# Exploring a minibinder for an Hpt domain, one substitution at a time

The target is an Hpt domain-containing protein from the PVC group of bacteria. Hpt domains typically relay phosphoryl groups in two-component signalling.

Target sequence: MKAPVDVHTMMNQPFNENSNSTGNRMTDDPLSRIEGLDFTRGLYLAAGKRELYAAILTAFLKNNADVVERVREACAVHDMKTATRLVHSLKGAAGTIGAVRLQETSLAAERALSEGEAQAAETEIREIERQMMPLLSQLREALL

The binding site is mostly helical. It runs from target Ala47 and Lys49 in a loop, across nonpolar Ile56 and Ala59, to a more polar helix face bearing Lys81, Thr84, Arg85 and His88. A 64-residue minibinder meets this surface with its second and third helices.

Starting binder sequence: MSLIEEAKKKIEENPGKAEIYFKEFRFIIKKLAKKGIIDGEQVVENLDELEELEFEVLQKRKEQ

All structures and binding outcomes here come from computation, and none is a measurement. Each round makes one substitution in the current lead, the best design so far, and compares the two.

## Round 1: Lys31Trp

Problem: What happens when Lys31Trp puts a large aromatic ring on the binder's second helix?

Solution: Predicted affinity is lower. Lys31 has no lasting contact with the target, and the tryptophan variant cannot be placed reliably, so contacts do not explain the loss. The starting design remains the current lead.

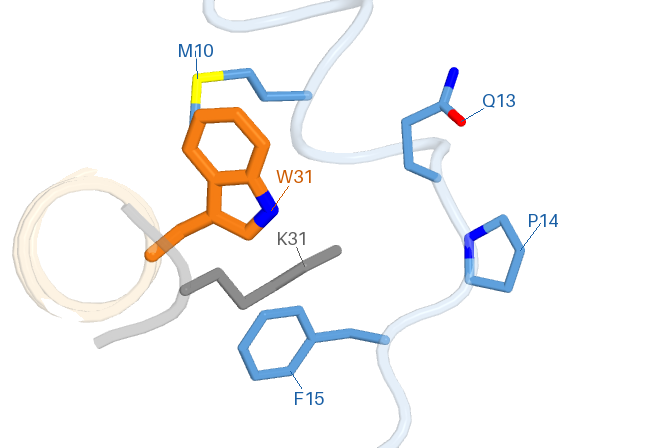
Lys31Trp near target Met10, Gln13, Pro14 and Phe15, with the old side chain gray, the new one orange and target residues blue. The close-ups each come from a single predicted structure, whose polar contacts are dashed; the discussion ignores those that don't recur across predictions.

## Round 2: Phe27Val

Problem: Phe27Val trades a ring on the same helix for a small branched side chain. Does the size matter?

Solution: Predicted binding is about the same, and Phe27 stays. Neither side chain holds a consistent contact with the target, which suggests that the ring has little to lose in this pose.

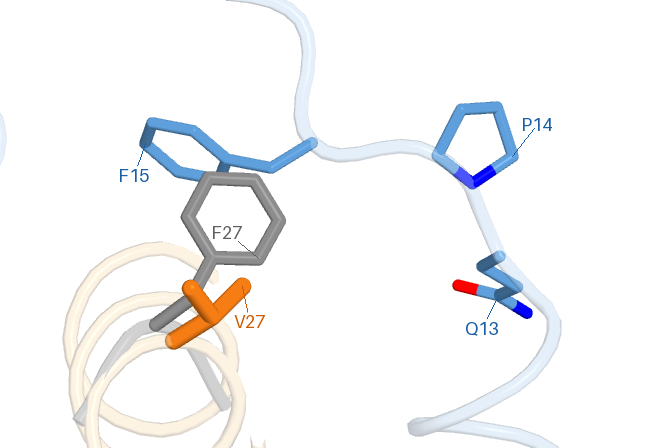
Phe27Val beside target Gln13, Pro14 and Phe15.

## Round 3: Leu32Phe

Problem: How does the second helix respond to the extra bulk of Leu32Phe?

Solution: The substitution is predicted to be harmless, but brings no advantage and is not kept. Leu32 makes no regular target contact, whereas phenylalanine reaches target Val5 and Met10. A new nonpolar contact need not improve a design.

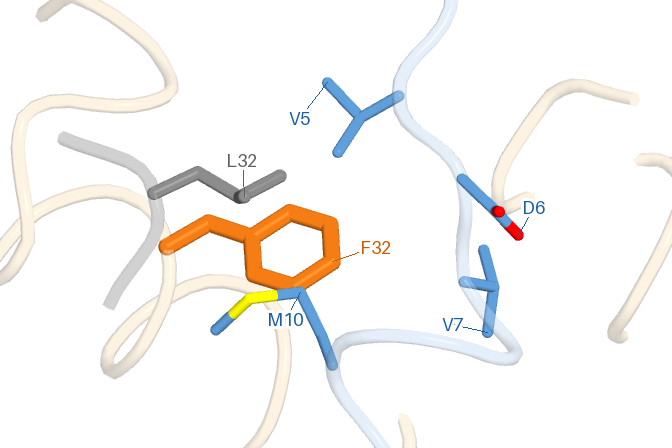
Leu32Phe with target Val5, Asp6, Val7 and Met10.

## Round 4: Gly36Pro

Problem: Gly36Pro stiffens the loop after the binder's second helix. What is the effect?

Solution: The predicted effect is negative, so glycine stays. Gly36 only grazes target Lys49, and the proline variant has no dependable pose. Glycine permits backbone angles that other residues find difficult, and this turn may need them.

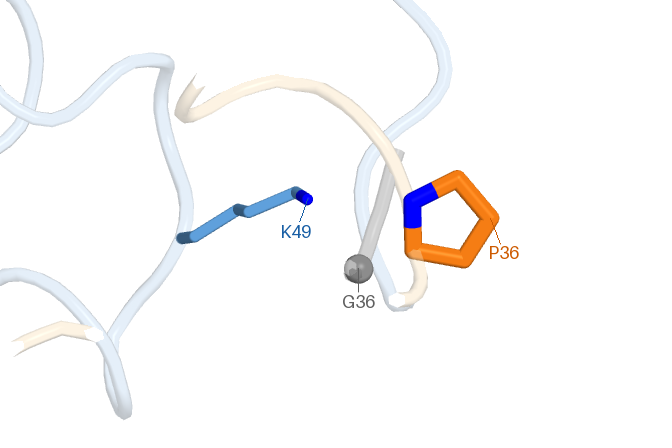
Gly36Pro next to target Lys49.

## Round 5: Ile28Val

Problem: Ile28Val removes one carbon from a side chain in the second helix. How does the design fare?

Solution: Predicted affinity is essentially unchanged. Ile28 has no persistent target contact, while valine rests against target Met10 and Met11. Elsewhere, binder Glu51 gains a hydrogen bond to target His88. These additions bring no net benefit, and the current lead stands.

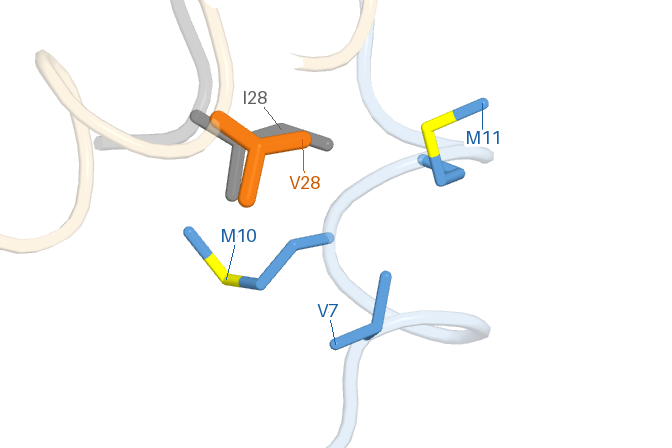
Ile28Val with target Val7, Met10 and Met11.

## Round 6: Leu32Ile

Problem: Leu32Ile keeps the side chain's size but moves its branch point. Is that difference felt?

Solution: The variant is a poorer predicted binder and is set aside. Leu32 has no firm hold on the target to lose, and the isoleucine model is too uncertain to interpret. Since leucine and phenylalanine are both tolerated, branching right beside the backbone may be what suits this helical position badly.

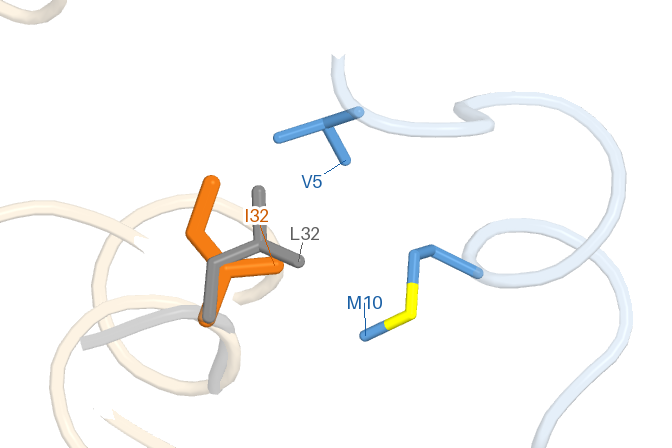
Leu32Ile near target Val5 and Met10.

## Round 7: Glu54Asp

Problem: What follows when Glu54Asp shortens an acidic side chain on the binder's third helix?

Solution: Predicted binding is roughly level with the current lead. Glu54 lies against target His88, but the aspartate variant's placement is uncertain. The tie is therefore weak evidence that the two acids are interchangeable, and Glu54 is retained.

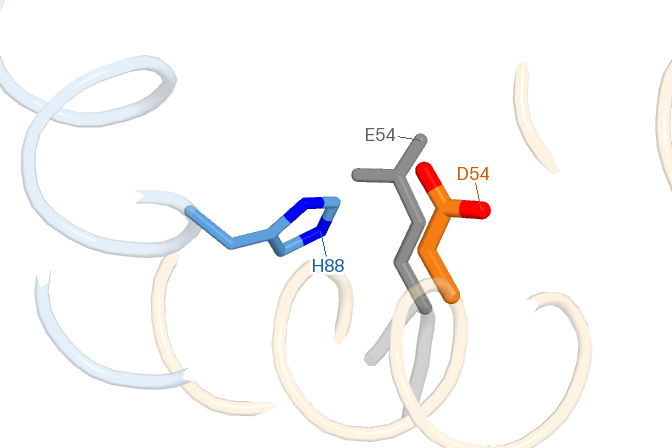
Glu54Asp beside target His88.

## Round 8: Glu52Ser

Problem: Glu52Ser replaces a charge on the third helix with a small hydroxyl group. What does that do?

Solution: The predicted effect is neutral, and the substitution is not adopted. Glu52 forms a salt bridge with target Arg85, while serine makes no lasting contact. The bridge seems dispensable, perhaps because water competes well for both charged groups.

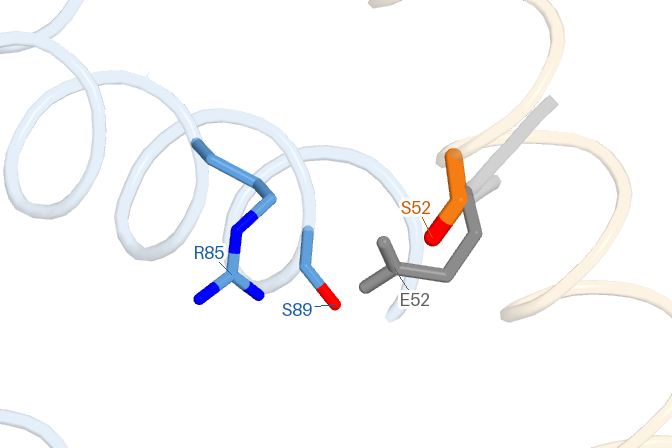
Glu52Ser with target Arg85 and Ser89.

## Round 9: Lys30Trp

Problem: Lys30Trp exchanges a flexible, charged side chain on the second helix for a broad ring system. How does predicted binding respond?

Solution: Predicted affinity is far higher, and this variant becomes the current lead. Lys30 hydrogen-bonds to the backbone of target Tyr44 and leans on Ala47. Tryptophan instead settles against target Leu45, Ile56 and Thr96.

The binder also shifts its pose: its Glu51 gains a hydrogen bond to target His88, and its Glu52 packs against Arg85. Covering a largely nonpolar patch with the rigid indole ring probably drives the gain, although the rearrangement may contribute.

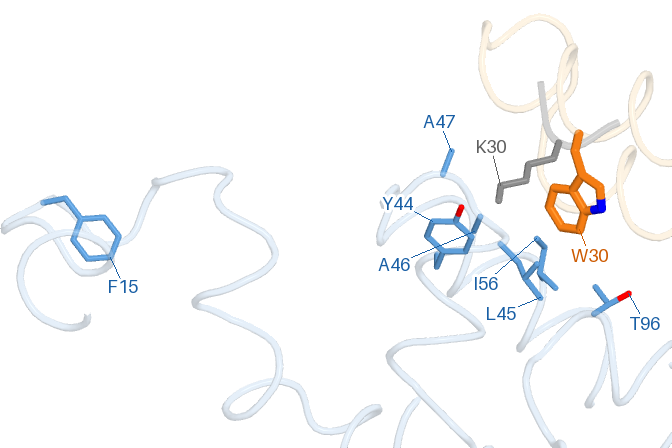
Lys30Trp among target Tyr44, Leu45, Ala47, Ile56 and Thr96.

## Round 10: Phe55Asp

Problem: On the third helix, what comes of turning an aromatic residue into a small acid with Phe55Asp?

Solution: Predicted binding is much weaker, so Phe55 stays. Its ring lies across target Lys81, Thr84, Arg85 and His88, whereas the aspartate variant finds no reliable pose. An acid might seem a natural partner for lysine and arginine, but their long side chains also offer hydrocarbon surface. Covering that surface appears to matter more than matching the charge.

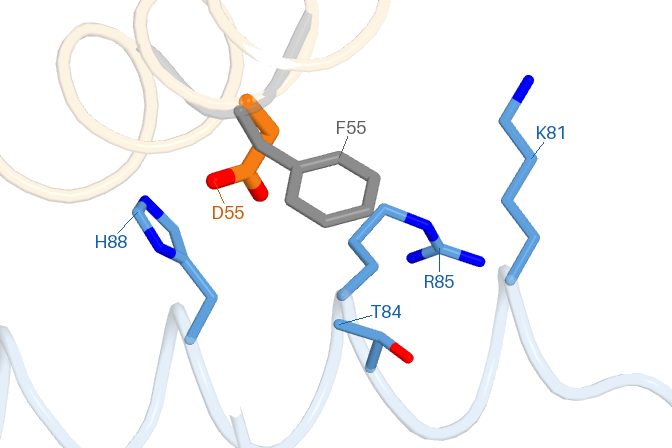
Phe55Asp, with the variant laid onto the earlier pose, by target Lys81, Thr84, Arg85 and His88.

## Round 11: Gly36Gln

Problem: Gly36Gln gives the binder's loop a flexible polar side chain. What changes?

Solution: The substitution is predicted to be harmful and is dropped. Glutamine, like glycine, merely brushes target Lys49, so contacts do not account for the difference. With proline also disfavored, the loop probably prefers glycine's backbone freedom.

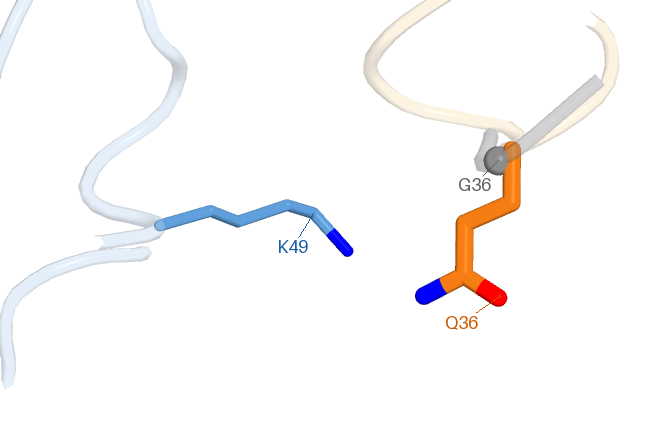
Gly36Gln near target Lys49, with the old binder laid onto the new pose.

## Round 12: Val44Ile

Problem: Val44Ile adds a single carbon to a side chain on the third helix. How much difference can that make?

Solution: Predicted affinity is far lower, and valine is kept. Both residues sit against target Ile56 and Ala59, so the partners alone do not explain the drop. A plausible inference is that valine already fills the space, and extra bulk disturbs the fit between the helices.

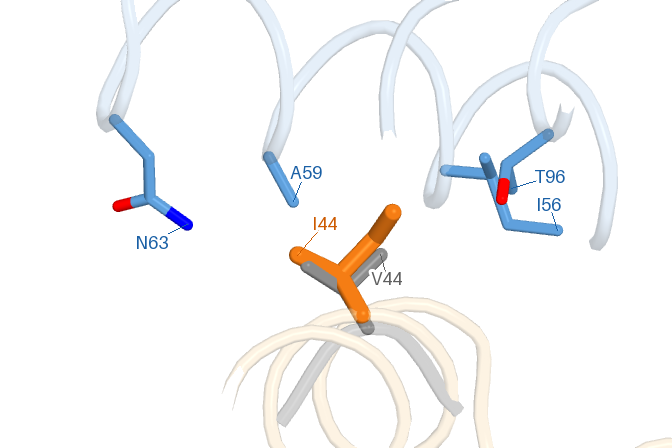
Val44Ile with target Ile56, Ala59, Asn63 and Thr96.

## Round 13: Lys34Glu

Problem: Lys34Glu reverses a charge near the end of the second helix. Which way does the prediction go?

Solution: The variant is a better predicted binder and takes over as the current lead, carrying Trp30 with it. Both residues touch target Ala47 and make a backbone hydrogen bond to Lys49. With the contacts unchanged, the likely explanation is electrostatic: a negative charge suits the neighborhood of target Lys49 better than another positive one, although no salt bridge appears.

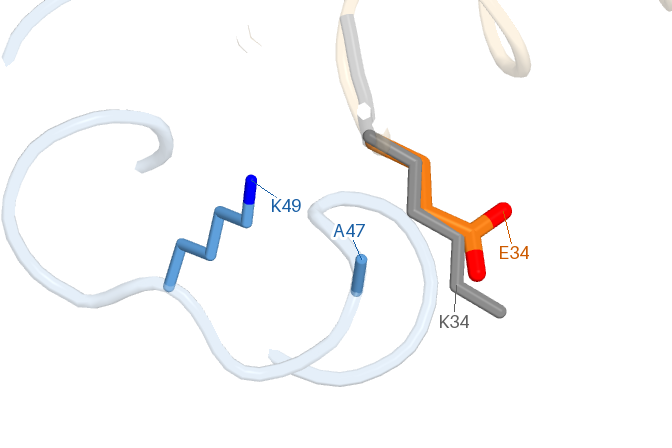
Lys34Glu beside target Ala47 and Lys49.

## Round 14: Phe55Gln

Problem: How does an uncharged amide compare with the aromatic ring when Phe55Gln is tried?

Solution: The predicted effect is strongly negative, and the current lead holds. Phenylalanine spans target Lys81, Thr84, Arg85 and His88, while the glutamine variant cannot be positioned with confidence. Because a neutral polar residue fares badly just as an acid does, loss of the ring is the likeliest shared cause.

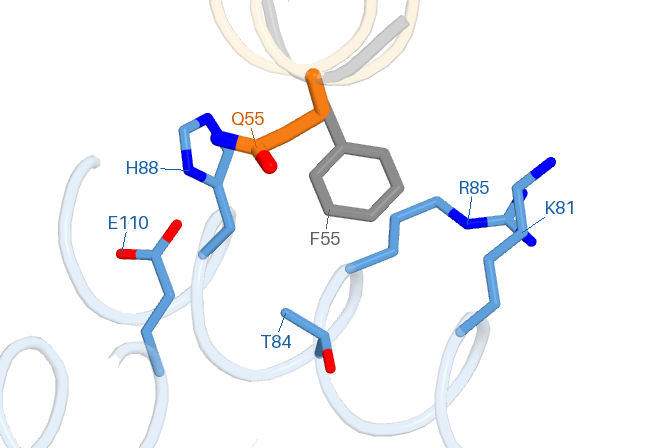
Phe55Gln, with the variant laid onto the earlier pose, near target Lys81, Thr84, Arg85, His88 and Glu110.

## Round 15: Trp30Phe

Problem: Trp30Phe keeps this second-helix position aromatic but makes the ring system smaller. What is the result?

Solution: Predicted binding is far weaker, so tryptophan remains. In the current lead, Trp30 contacts target Leu45, Ala46, Ile56 and Thr96. Phenylalanine keeps Leu45 and Thr96 but loses Ala46 and Ile56.

The pose shifts, bringing binder Phe25 against target Met11, binder Phe27 against Phe15 and binder Ile28 against Met10, yet these contacts do not compensate. Together with the lysine comparison, this suggests that the patch needs tryptophan's full breadth.

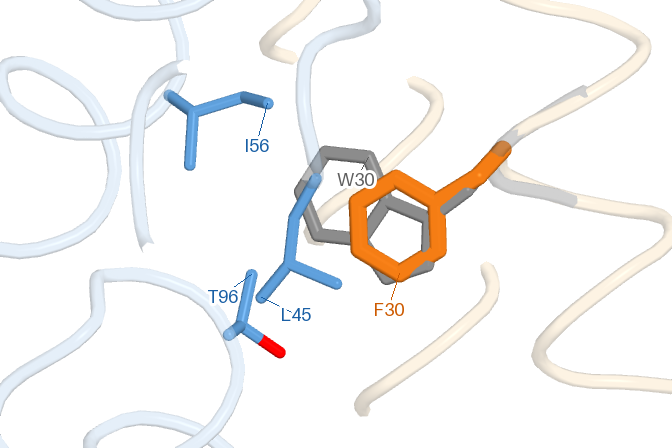
Trp30Phe with target Leu45, Ile56 and Thr96, the old binder laid onto the new pose.

## Round 16: Glu51Asp

Problem: Glu51Asp preserves a negative charge on the third helix while shortening its reach. What does the prediction say?

Solution: Predicted affinity is higher, and Asp51 joins Trp30 and Glu34 in the current lead. Glu51 has a backbone hydrogen bond and a further hydrogen bond to target His88, and it packs against Gly92. Aspartate retains only the backbone bond. Losing contacts does not explain a gain, though the shorter side chain may be easier to accommodate so close to the target helix.

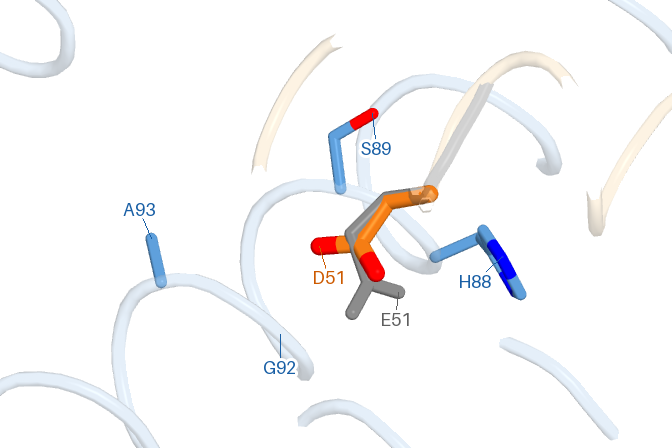
Glu51Asp with target His88, Ser89, Gly92 and Ala93, the old binder laid onto the new pose.

## Round 17: Glu52Leu

Problem: What happens when Glu52Leu makes this third-helix position nonpolar?

Solution: Predicted binding hardly moves, and Glu52 is retained. In the current lead the glutamate has no consistent target contact, while leucine lies against target Arg85. As with serine, changing the chemistry makes little difference, so this position seems permissive.

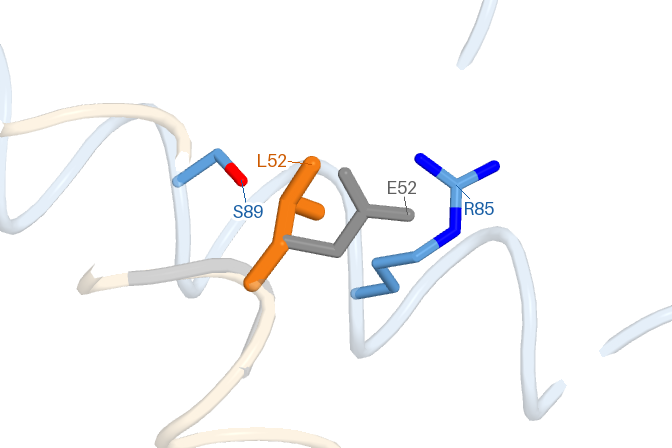
Glu52Leu near target Arg85 and Ser89.

## Round 18: Ile37Glu

Problem: Ile37Glu introduces a charge into the loop between the second and third helices. Does it register?

Solution: The substitution is predicted to be harmless without being helpful, and is not carried forward. Neither residue keeps contact with the target. Binder Glu52 regains its salt bridge to target Arg85, again with no evident benefit.

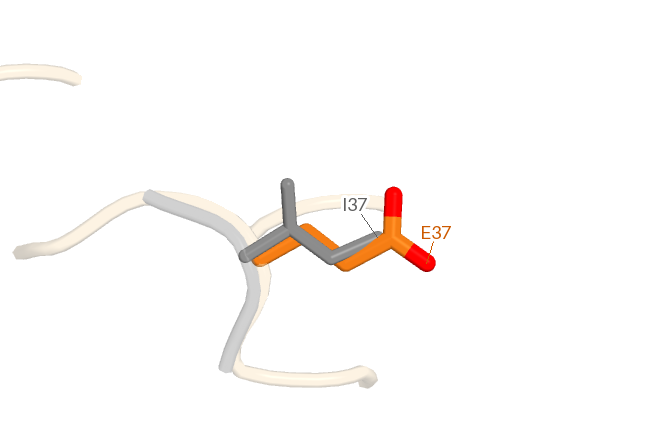
Ile37Glu, with no target residue close enough to be drawn.

## Round 19: Phe27Ala

Problem: Phe27Ala cuts a second-helix side chain back to a methyl group. How does it compare?

Solution: Predicted affinity is about the same, leaving the current lead in place. Phe27 now rests on target Val7 and Met10, and alanine gives up those contacts. Since valine was also tolerated, the ring appears to contribute little, even when it touches the target.

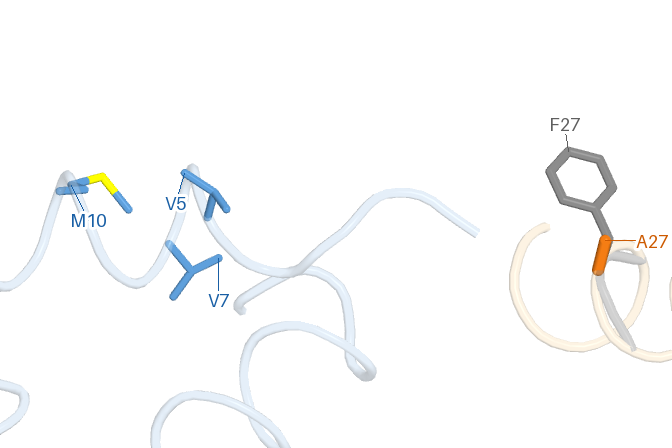
Phe27Ala with target Val5, Val7 and Met10.

## The resulting design

The best design combines Lys30Trp, Lys34Glu and Glu51Asp. It is a far better predicted binder than the starting design, and its interface is modelled with confidence.

Final binder sequence: MSLIEEAKKKIEENPGKAEIYFKEFRFIIWKLAEKGIIDGEQVVENLDELDELEFEVLQKRKEQ

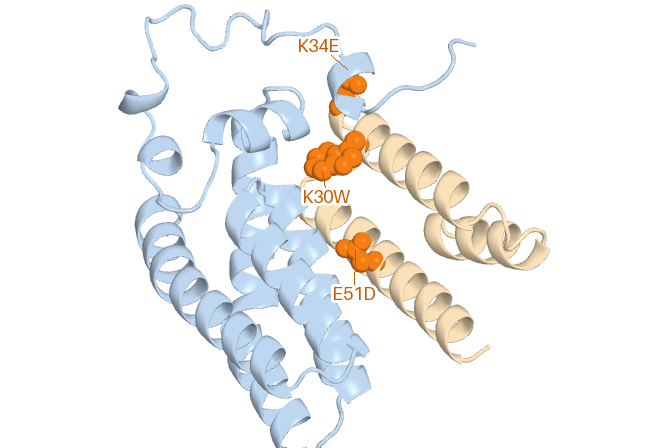
The whole final complex, with the target pale blue, the binder pale orange and the side chains that differ from the start as orange spheres.

## What this target wants from a binder

The predictions favor two aromatic anchors on the binder: tryptophan at position 30, against target Leu45, Ile56 and Thr96, and phenylalanine at 55, across target Lys81, Thr84, Arg85 and His88. Between them, they favor a compact valine at binder position 44, against target Ile56 and Ala59.

Around these anchors, the models prefer glutamate to lysine at binder position 34, near target Lys49, and aspartate to glutamate at 51, beside target His88. Binder positions 27, 28, 37 and 52 tolerate the replacements tried, and extra contacts near target Met10 or Arg85 bring no predicted gain by themselves.

Other contacts in the final model are untested by substitution. Binder Ala33, Val43 and Leu47 meet target Leu52, Ile56 and Thr96, respectively. Binder Glu41 forms a salt bridge with target Lys62, and binder Lys62 hydrogen-bonds to the backbone of target Ser114.

In the binder, the predictions argue most strongly against a smaller ring at 30, a polar residue at 55 and extra bulk at 44. They also discourage tryptophan at 31, isoleucine at 32 and replacing the loop glycine at 36.